# Fitting a minibinder to an Aha1-like domain

The site on this target, the Activator of Hsp90 ATPase homologue 1/2-like C-terminal domain-containing protein, posed a problem of mixed chemistry. Aromatic and aliphatic side chains lay among charged groups and glycine-containing loops, so a binder had to cover nonpolar surface without stranding polar atoms away from water.

Target sequence: MSHDAHFTHAHMVRFDRPLAATPKKVWAVLTDFTRLPGWYGGDSGLEGGEGGVVRLMGGHIRGTVTHWQPPRKLSYSWNVFGTNDERSPYPESYLTLELSPQGDGTMLALTHLPVLEPFEKVNAMGWHTFLDMVEAAVTGAPVEPREVYMKRNAERYGVDLNNMPR

Starting sequence of the 81-residue minibinder: MSLKDIIPYIMMFFDAEDLAALSKDNKHSSEELDELKAEAEEVASEIFSKVTVSGERKTFEVTMFLMKDGNTKVDVEELEN

Backbone model:
């Protein structure tokens, strides 16, 4: 039996999303206290700066800002909580958002790592939905109710409530 | 990871409006719920208090059923305000 390290793999979800808005405008939608509820959902907030508190969706998601480089890069930890403030056994993960100028717009790179393999489709559906809403917000289009985007993206990724992963 | 632990992970992307829509679209009669409970290998529930974009608080009970064939079923019930 070897005591040496074994190399293995972690799963992640990655999006590279071109947006027709400047990095500063995209940054504002992603970080501004008044803008977060519009795409994450109600009772969502984020304190800027490394060490800042992240509390999203009524405290269902909680974390800490781990990197803060406006208007280019933001990272924070991601911890899932259930009823009675109990932390889910879901491992702590990290969301990273990077903004690069692209022409008159922005390339947004979103990475969520680690993602448990059975839940890859759910994560893809969820982040795609949030990004659809972010895109509408930054381009000035009407933001539809989230269930419109969620239903479309559930179909896109094959997420079925009657066959959810375990 | 138990069924009860899985529910918060799956539901982290669903807000109050999404859960209300699921509750409406996936209504189960009490007879249907009894049948699911009887046939399921494992049943678990979790209660979520979610806030709408407009600031209204809504509460949901999400119940997951692990069926003997390995499939899951989900019931979402909006609870009293």
């Amino acid at each position: 039996m070897s005591h040496d390290a074994h190399f293995t793999h972690a799963h992640m979800v990655r999006f590279d999303r071109p947006l027709a808005a400047t990095p500063k405008k995209v940054w504002a939608v992603l970080t501004d206290f008044t803008r977060l509820p519009g795409w994450y959902g109600g009772d969502s907030g984020l304190e800027g700066g490394e060490g800042g508190v992240v509390r999203l969706m009524g405290g269902h998601i909680r974390g800490t800002v781990t990197h803060w480089q406006p208007p280019r890069k933001l990272s924070y930890s991601w911890n899932v909580f259930g009823t009675n403030d109990e932390r889910s056994p879901y491992p702590e993960s990290y969301l990273t958002l990077e903004l690069s100028p692209q022409g008159d717009g922005t390339m947004l790179a979103l990475t969520h790592l680690p993602v448990l393999e059975p839940f890859e489709k759910v994560n893809a559906m969820g982040w795609h939905t949030f990004l659809d809403m972010v895109e509408a917000a930054v381009t000035g289009a009407p933001v539809e109710p989230r269930e419109v985007y969620m239903k479309r993206n559930a179909e896109r990724y094959g997420v079925d409530l009657n066959n959810m992963p375990r | 990871m138990s069924l009860k632990d899985i529910i918060p992970y799956i539901m982290m992307f669903f807000d109050a409006e999404d859960l209300a829509a699921l509750s409406k679209d996936n209504k189960h009669s009490s007879e249907e719920l009894d049948e699911l409970k009887a046939e399921a290998e494992e049943v678990a529930s979790e209660i979520f208090s979610k806030v709408t974009v407009s600031g209204e608080r809504k509460t949901f009970e999400v119940t997951m059923f692990l069926m003997k064939d390995g499939n899951t079923k989900v019931d979402v019930e909006e609870l009293e305000n």

Each design was made from, and compared with, the best one so far, called the parent. All structures and effects were computed, and none was confirmed by experiment.

## 1. p.Phe13Ala

The predicted effect of p.Phe13Ala on affinity was strongly detrimental. In the parent, Phe13 reached from a binder loop to the target's helical residues Val122, Asn123, Gly126, Trp127 and Phe130. With alanine, the binder could not be placed reliably. A glycine leaves a hollow on a helix face, and a methyl group was probably too small to fill it.

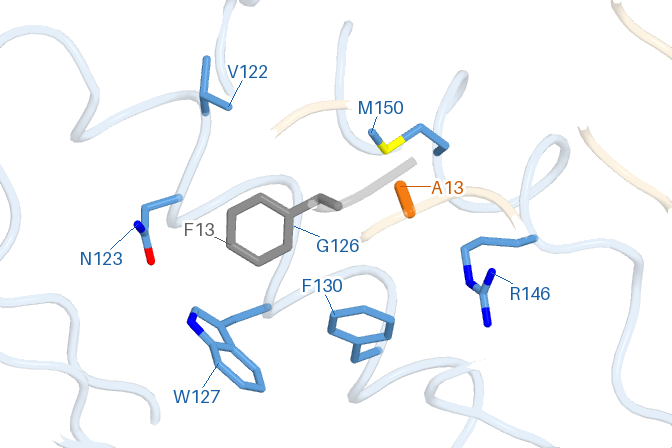
The p.Phe13Ala site, with the old side chain gray, the new one orange and target residues, including Gly126, Trp127 and Phe130, blue. Only one of the repeated predictions is pictured each time, with dashes for its possible hydrogen bonds; the description keeps to bonds found in a majority of the models.

## 2. p.Tyr9Leu

With p.Tyr9Leu, the binder was predicted to hold the target far less tightly. Tyr9, in the binder's first helix, had lain against target Tyr90 and Phe119 and hydrogen-bonded to Tyr90 and Asn123. The mutant gave no dependable binding geometry. Leucine is nonpolar but lacks both ring and hydroxyl, which suggested that hydrophobicity alone was insufficient here.

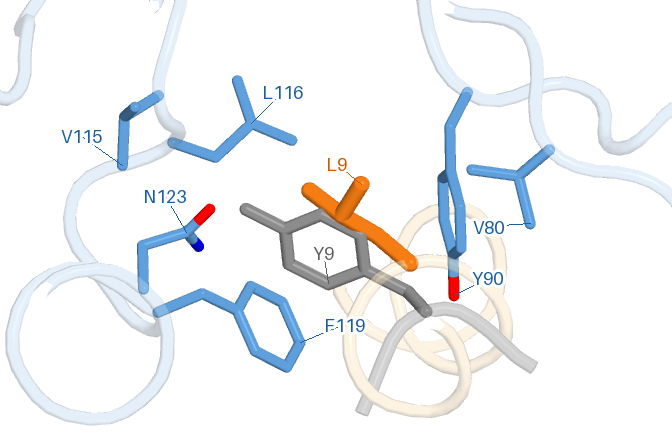
The p.Tyr9Leu mutation beside target Tyr90, Phe119 and Asn123.

## 3. p.Pro8Leu

Versus the parent, p.Pro8Leu was expected to bind much worse. Pro8, also in the first helix, had rested on target Gly82 while its backbone hydrogen-bonded to target His60. The mutant's position on the target was uncertain. Since leucine retains the backbone carbonyl, proline's compactness or rigidity was the likelier requirement.

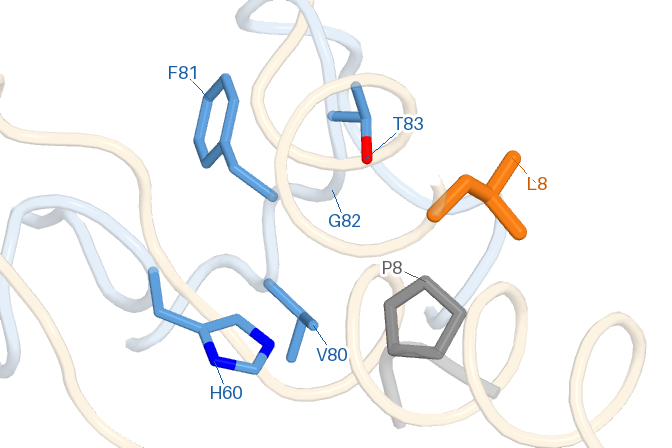
The p.Pro8Leu variant laid onto the parent's pose, near target His60, Phe81 and Gly82.

## 4. p.Lys73Ile

When p.Lys73Ile was applied, predicted binding rose sharply, and this design became the parent. Lys73, in the binder's third strand, had only grazed target Leu161 and Asn162, and isoleucine merely brushed Asn162. Elsewhere, binder Ala21 met target Glu147, and binder Tyr9 lost its hydrogen bond to target Tyr90. These contacts did not explain so large a gain. Isoleucine favors β structure and may have steadied the strand.

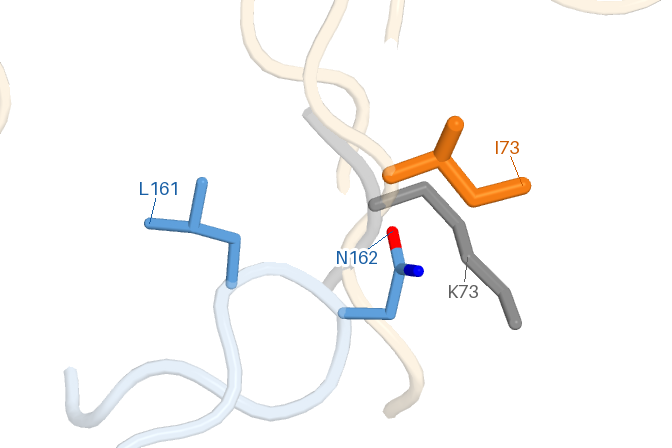
The p.Lys73Ile mutation beside target Leu161 and Asn162.

## 5. p.Asp18Glu

Introduced into the parent, p.Asp18Glu produced a loss in predicted binding. Asp18, in the binder's second helix, had formed a salt bridge with target Arg146. Glutamate touched target Arg146, Glu147 and Met150 but made no such bridge, and the one between binder Asp25 and target Lys151 also disappeared. With charge unchanged, the extra methylene presumably misplaced the carboxylate.

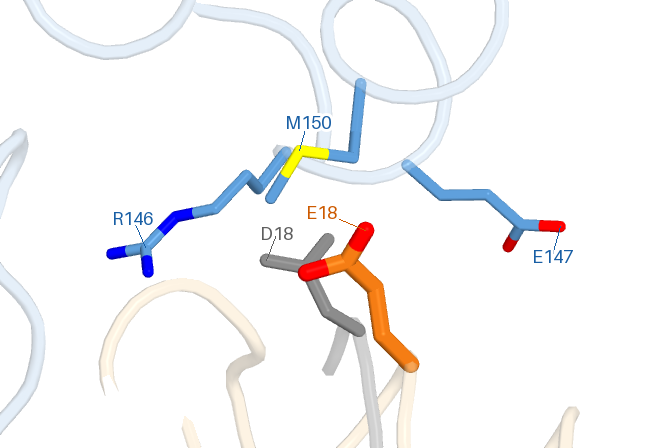
The p.Asp18Glu mutation with target Arg146, Glu147 and Met150.

## 6. p.Phe13Val

Swapped into the parent, p.Phe13Val severely impaired modelled binding. The binder loop kept its backbone hydrogen bond to target Arg146, but of the target patch that phenylalanine had covered, valine reached only Gly126. As with alanine, a small nonpolar group seemed unable to replace the broad ring.

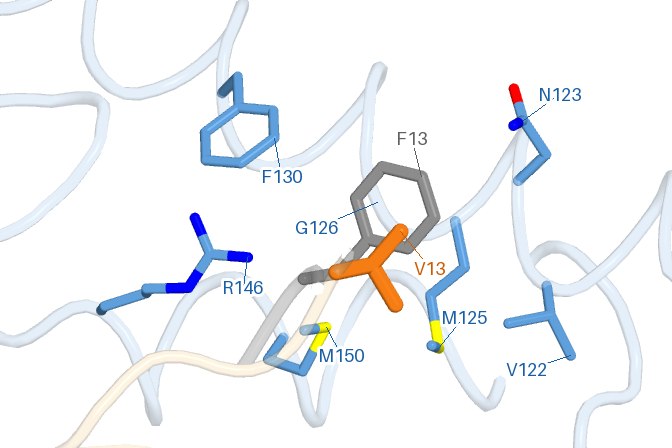
The p.Phe13Val mutation facing target Val122, Gly126, Phe130 and Arg146.

## 7. p.Met12Glu

For p.Met12Glu, essentially no effect on affinity was expected, and the parent was retained. Met12, in the binder's first helix, had contacted target Ile61 and Trp78. Glutamate lay against target Trp78 and Val80 and hydrogen-bonded to Trp78. That bond may have offset the cost of drawing a charge out of water.

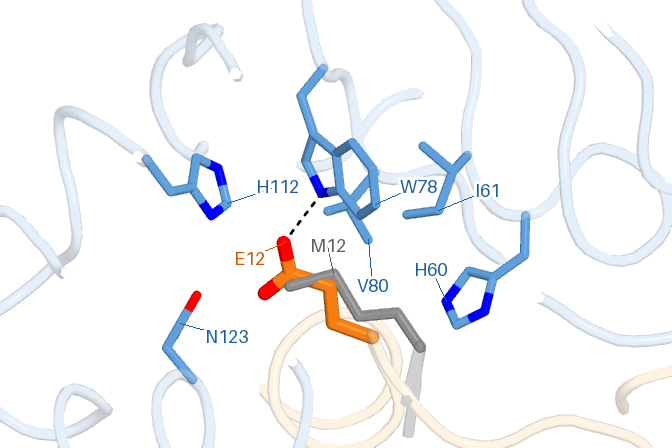
The p.Met12Glu mutation among target Ile61, Trp78 and Val80.

## 8. p.Phe13Val/p.Ile73Glu

With p.Phe13Val/p.Ile73Glu, the binder appeared in the prediction to bind far less tightly. Its Val13 reached target Gly126, Phe130 and Met150 but missed Val122, Asn123 and Trp127. Its Glu73, like the isoleucine, only skimmed target Asn162. Because p.Phe13Val had been very damaging alone, the glutamate's share could not be judged.

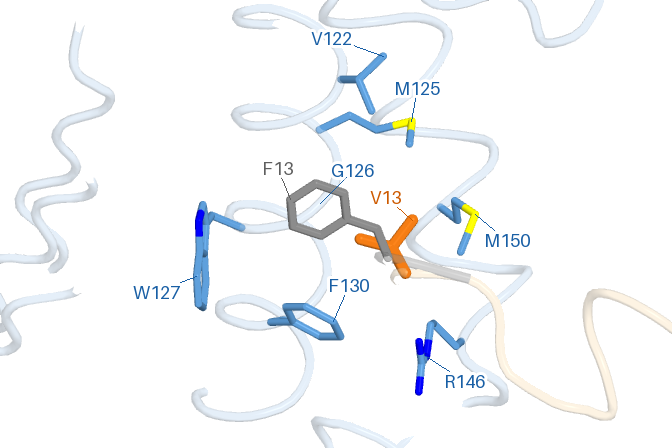
The p.Phe13Val mutation near target Gly126, Trp127, Phe130 and Met150.

## 9. p.Glu46Val/p.Asn71Ser

Versus the parent, p.Glu46Val/p.Asn71Ser was predicted to bind worse. Glu46, in the binder's first strand, had hydrogen-bonded to the backbone and side chain of target Thr83, which valine's side chain cannot do. Position 71, in the third strand, remained marginal beside target Asn162. Binder Phe13, Asp15 and Asp18 also lost contacts with target Arg146. The missing Thr83 bonds were a plausible cause, but neither mutation was tested alone.

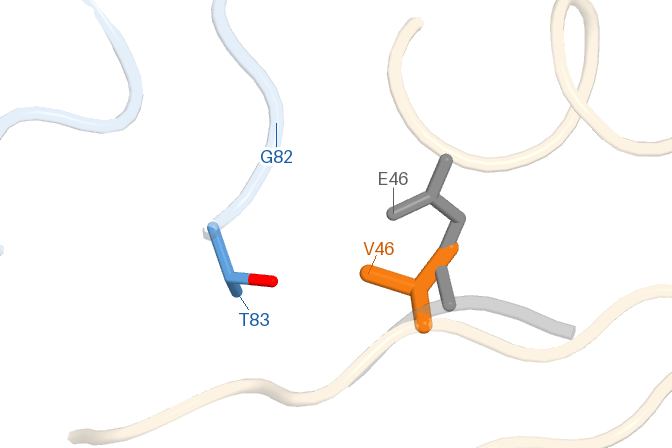
The p.Glu46Val mutation beside target Gly82 and Thr83.

## 10. p.Asp15Thr

When p.Asp15Thr was applied, computed binding went up, and the mutation was carried forward. In the binder loop, aspartate's salt bridge to target Arg146 gave way to a hydrogen bond from threonine, and binder Lys50 gained a hydrogen bond to target His60. With binder Asp18 already paired to Arg146, a neutral hydroxyl may have engaged the arginine without crowding negative charges together.

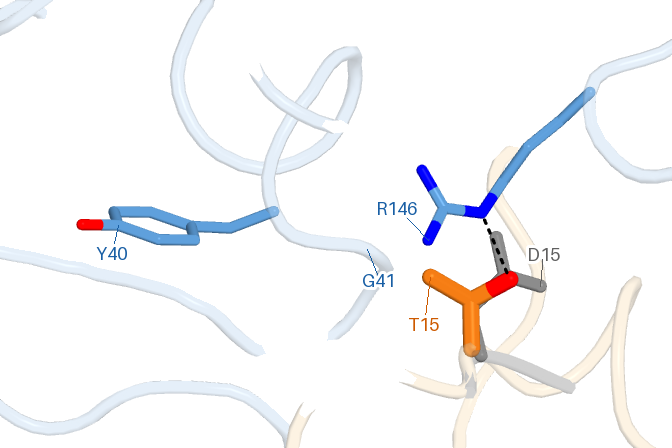
The p.Asp15Thr mutation with target Tyr40, Gly41 and Arg146.

## 11. p.Met64Ile

Introduced into the parent, p.Met64Ile produced no appreciable change in predicted binding and was not kept. Met64, in the binder's second strand, had made only glancing contact with target Met164, and isoleucine had no consistent partner. The position apparently contributed little to the interface.

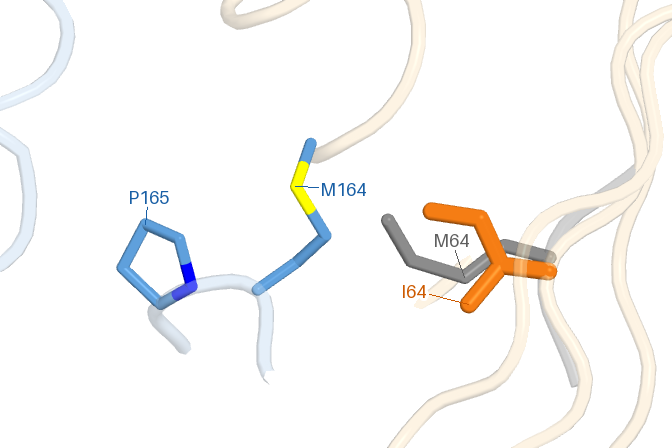
The p.Met64Ile mutation near target Met164 and Pro165.

## 12. p.Met11Ser

Swapped into the parent, p.Met11Ser greatly impaired predicted binding. Met11, in the first helix, had scarcely reached target His60, and serine made no lasting target contact. Binder Asp18 parted from target Met150, and binder Lys50 lost its bond to His60. The residue's own contacts did not explain the large loss; methionine may have supported the binder's fold, and serine is a poorer helix former.

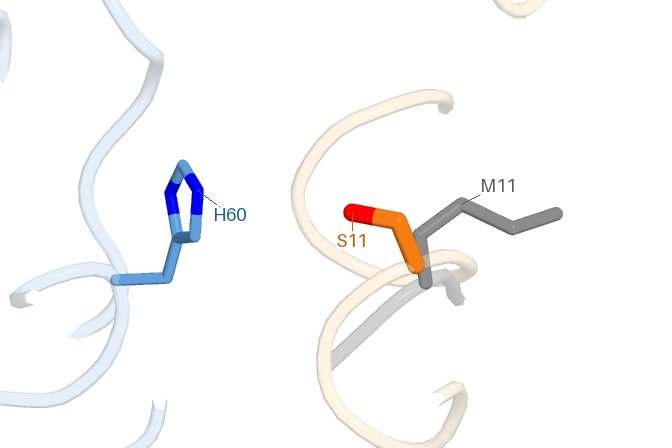
The p.Met11Ser mutation beside target His60.

## 13. p.Val51Thr

The expected effect of p.Val51Thr on affinity was negligible, so valine stayed. At this position in the binder's first strand, both residues touched target Gly42 and shared a main-chain hydrogen bond with it, although threonine lost contact with target Asp43. Their similar β-branched shapes probably preserved the backbone pairing.

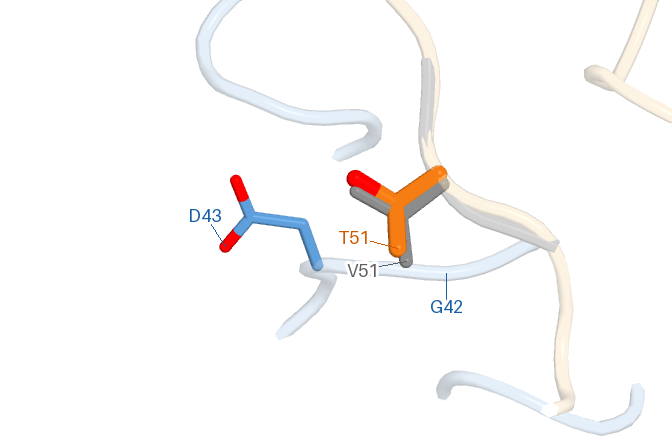
The p.Val51Thr mutation alongside target Gly42 and Asp43.

## 14. p.Ile6Ser/p.Met12Gln

With p.Ile6Ser/p.Met12Gln, the binder was predicted to bind more tightly, and both first-helix mutations entered the parent. Binder Ser6 kept contact with target Arg166 but gave up Phe119. Binder Gln12 exchanged methionine's packing against target His60, Ile61 and Trp78 for a hydrogen bond to Trp78 and contact with Val80. Binder Thr72 and Val74 also gained main-chain pairing with target Met164 and Leu161, respectively.

An amide can accept a hydrogen bond from tryptophan without burying a charge, which might explain the contrast with p.Met12Glu. Neither mutation was isolated, however, so the gain belonged to the pair.

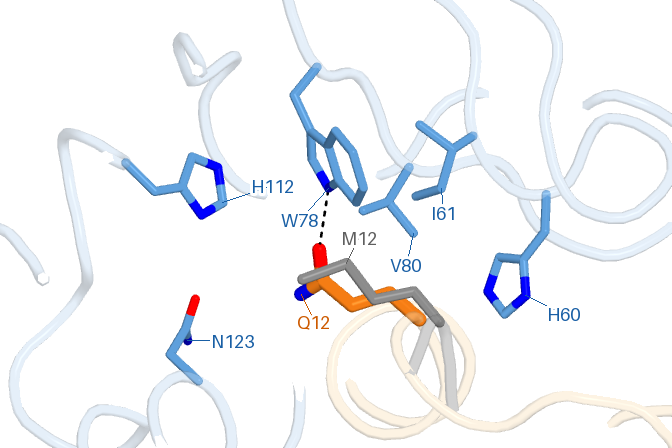
The p.Met12Gln mutation among target His60, Ile61, Trp78 and Val80.

## 15. p.Phe13Trp

Versus the parent, p.Phe13Trp was computed to bind about equally well, and phenylalanine stayed. Tryptophan preserved the loop residue's contacts and extended to target Trp78 and His112. Set beside alanine and valine, this suggested that the site needed a large, probably aromatic group, but that phenylalanine already covered the useful surface.

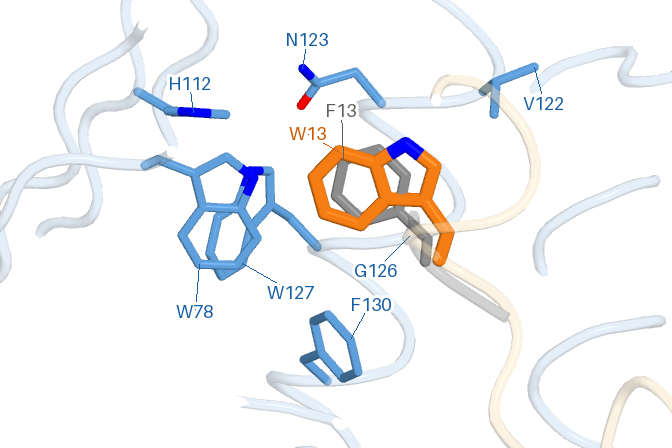
The p.Phe13Trp mutation with target Trp78, His112, Trp127 and Phe130.

## 16. p.Tyr9Leu/p.Met11Ser

When p.Tyr9Leu/p.Met11Ser was applied, predicted binding fell steeply. The binder shifted, and its Leu9 retained target Tyr90 and Phe119 but lost Val80 and Leu116. Binder Ser11 now met target His60, while binder Pro8 lost its hold on target His60 and Gly82. Each mutation had been harmful alone, and together they seemed to unseat the first helix.

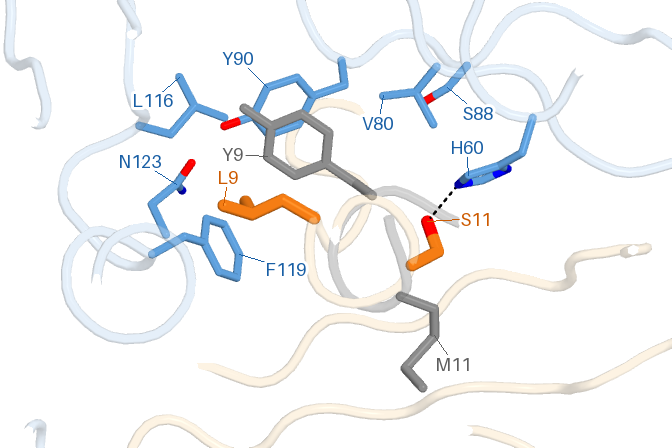
The p.Tyr9Leu/p.Met11Ser mutations near target His60, Val80, Tyr90 and Phe119.

## 17. p.Asp25Glu/p.Met67Arg

Introduced into the parent, p.Asp25Glu/p.Met67Arg produced a loss in modelled binding. Glu25, in the binder's second helix, maintained the salt bridge to target Lys151. Arg67, in its second strand, hydrogen-bonded to target Asn163 and the Asn162 backbone, where methionine had lacked a regular partner. However, binder Ser6, Pro8 and Tyr9 parted from target Arg166, Gly82 and Val80, respectively. These losses may have outweighed the new bonds, though neither mutation could be singled out.

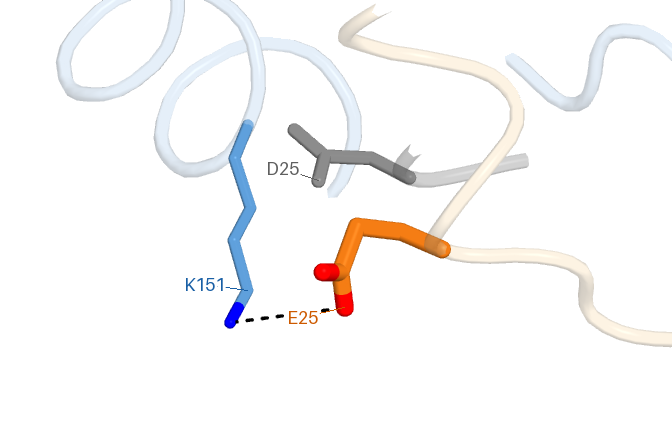
The p.Asp25Glu mutation beside target Lys151, with the parent laid onto the new pose.

## 18. p.Val74Tyr

Swapped into the parent, p.Val74Tyr left predicted binding about the same and was not adopted. This third-strand position stayed against target Met164, switched its main-chain pairing from target Leu161 to Asn162, and gained a hydrogen bond to the backbone of target Pro165. Binder Thr72 and Ile73 lost contacts with the same loop, so gains and losses probably cancelled.

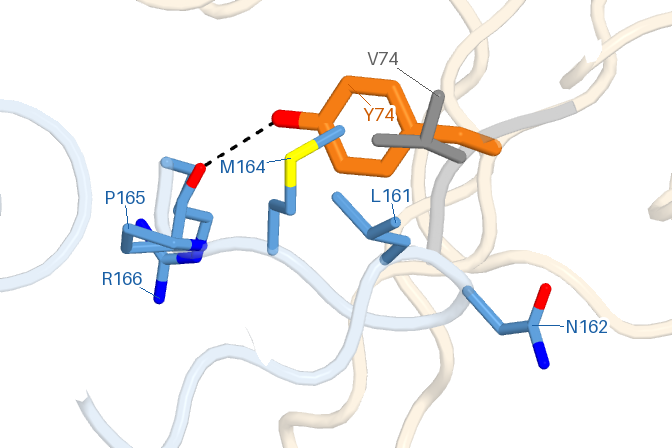
The p.Val74Tyr mutation along target Leu161, Asn162, Met164 and Pro165.

## What the target asked of a binder

The best design was design 14, which carried p.Ile6Ser/p.Met12Gln/p.Asp15Thr/p.Lys73Ile relative to the start. Its predicted binding was far better than the starting design's, and its interface was modelled with confidence.

Final sequence: MSLKDSIPYIMQFFTAEDLAALSKDNKHSSEELDELKAEAEEVASEIFSKVTVSGERKTFEVTMFLMKDGNTIVDVEELEN

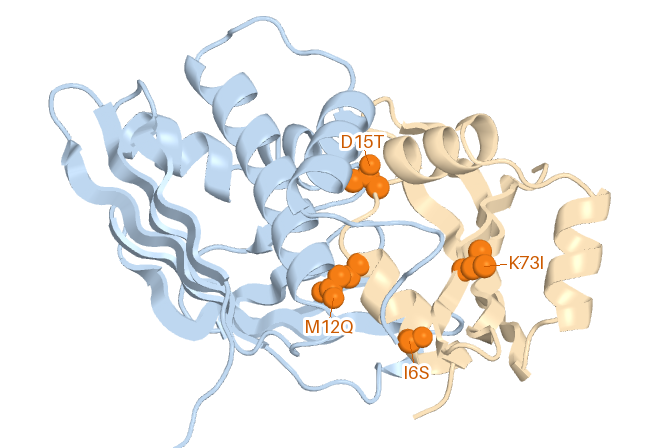
The whole final complex, with the target pale blue, the binder pale orange and side chains that differ from the start as orange spheres.

The predictions favored an interface built on the binder's first helix and the loop after it: proline at 8 beside target His60 and Gly82, tyrosine at 9 against target Tyr90 and Phe119, and a large aromatic residue at 13 over target Gly126. Around this core they preferred well-placed polar groups, with neutral Thr15 and short, acidic Asp18 sharing target Arg146. Binder Gln12, bonded to target Trp78, was favored together with Ser6, and the evidence for binder Glu46 at target Thr83 likewise came from a double mutant.

Binder Met11 and Ile73 were preferred despite modest direct contact, perhaps for structural reasons, whereas positions 51, 64 and 74 tolerated the substitutions tried. The predictions argued against shrinking residue 13, putting leucine at 8 or 9 or serine at 11, lengthening the acid at 18, and assuming that added contacts would tighten binding.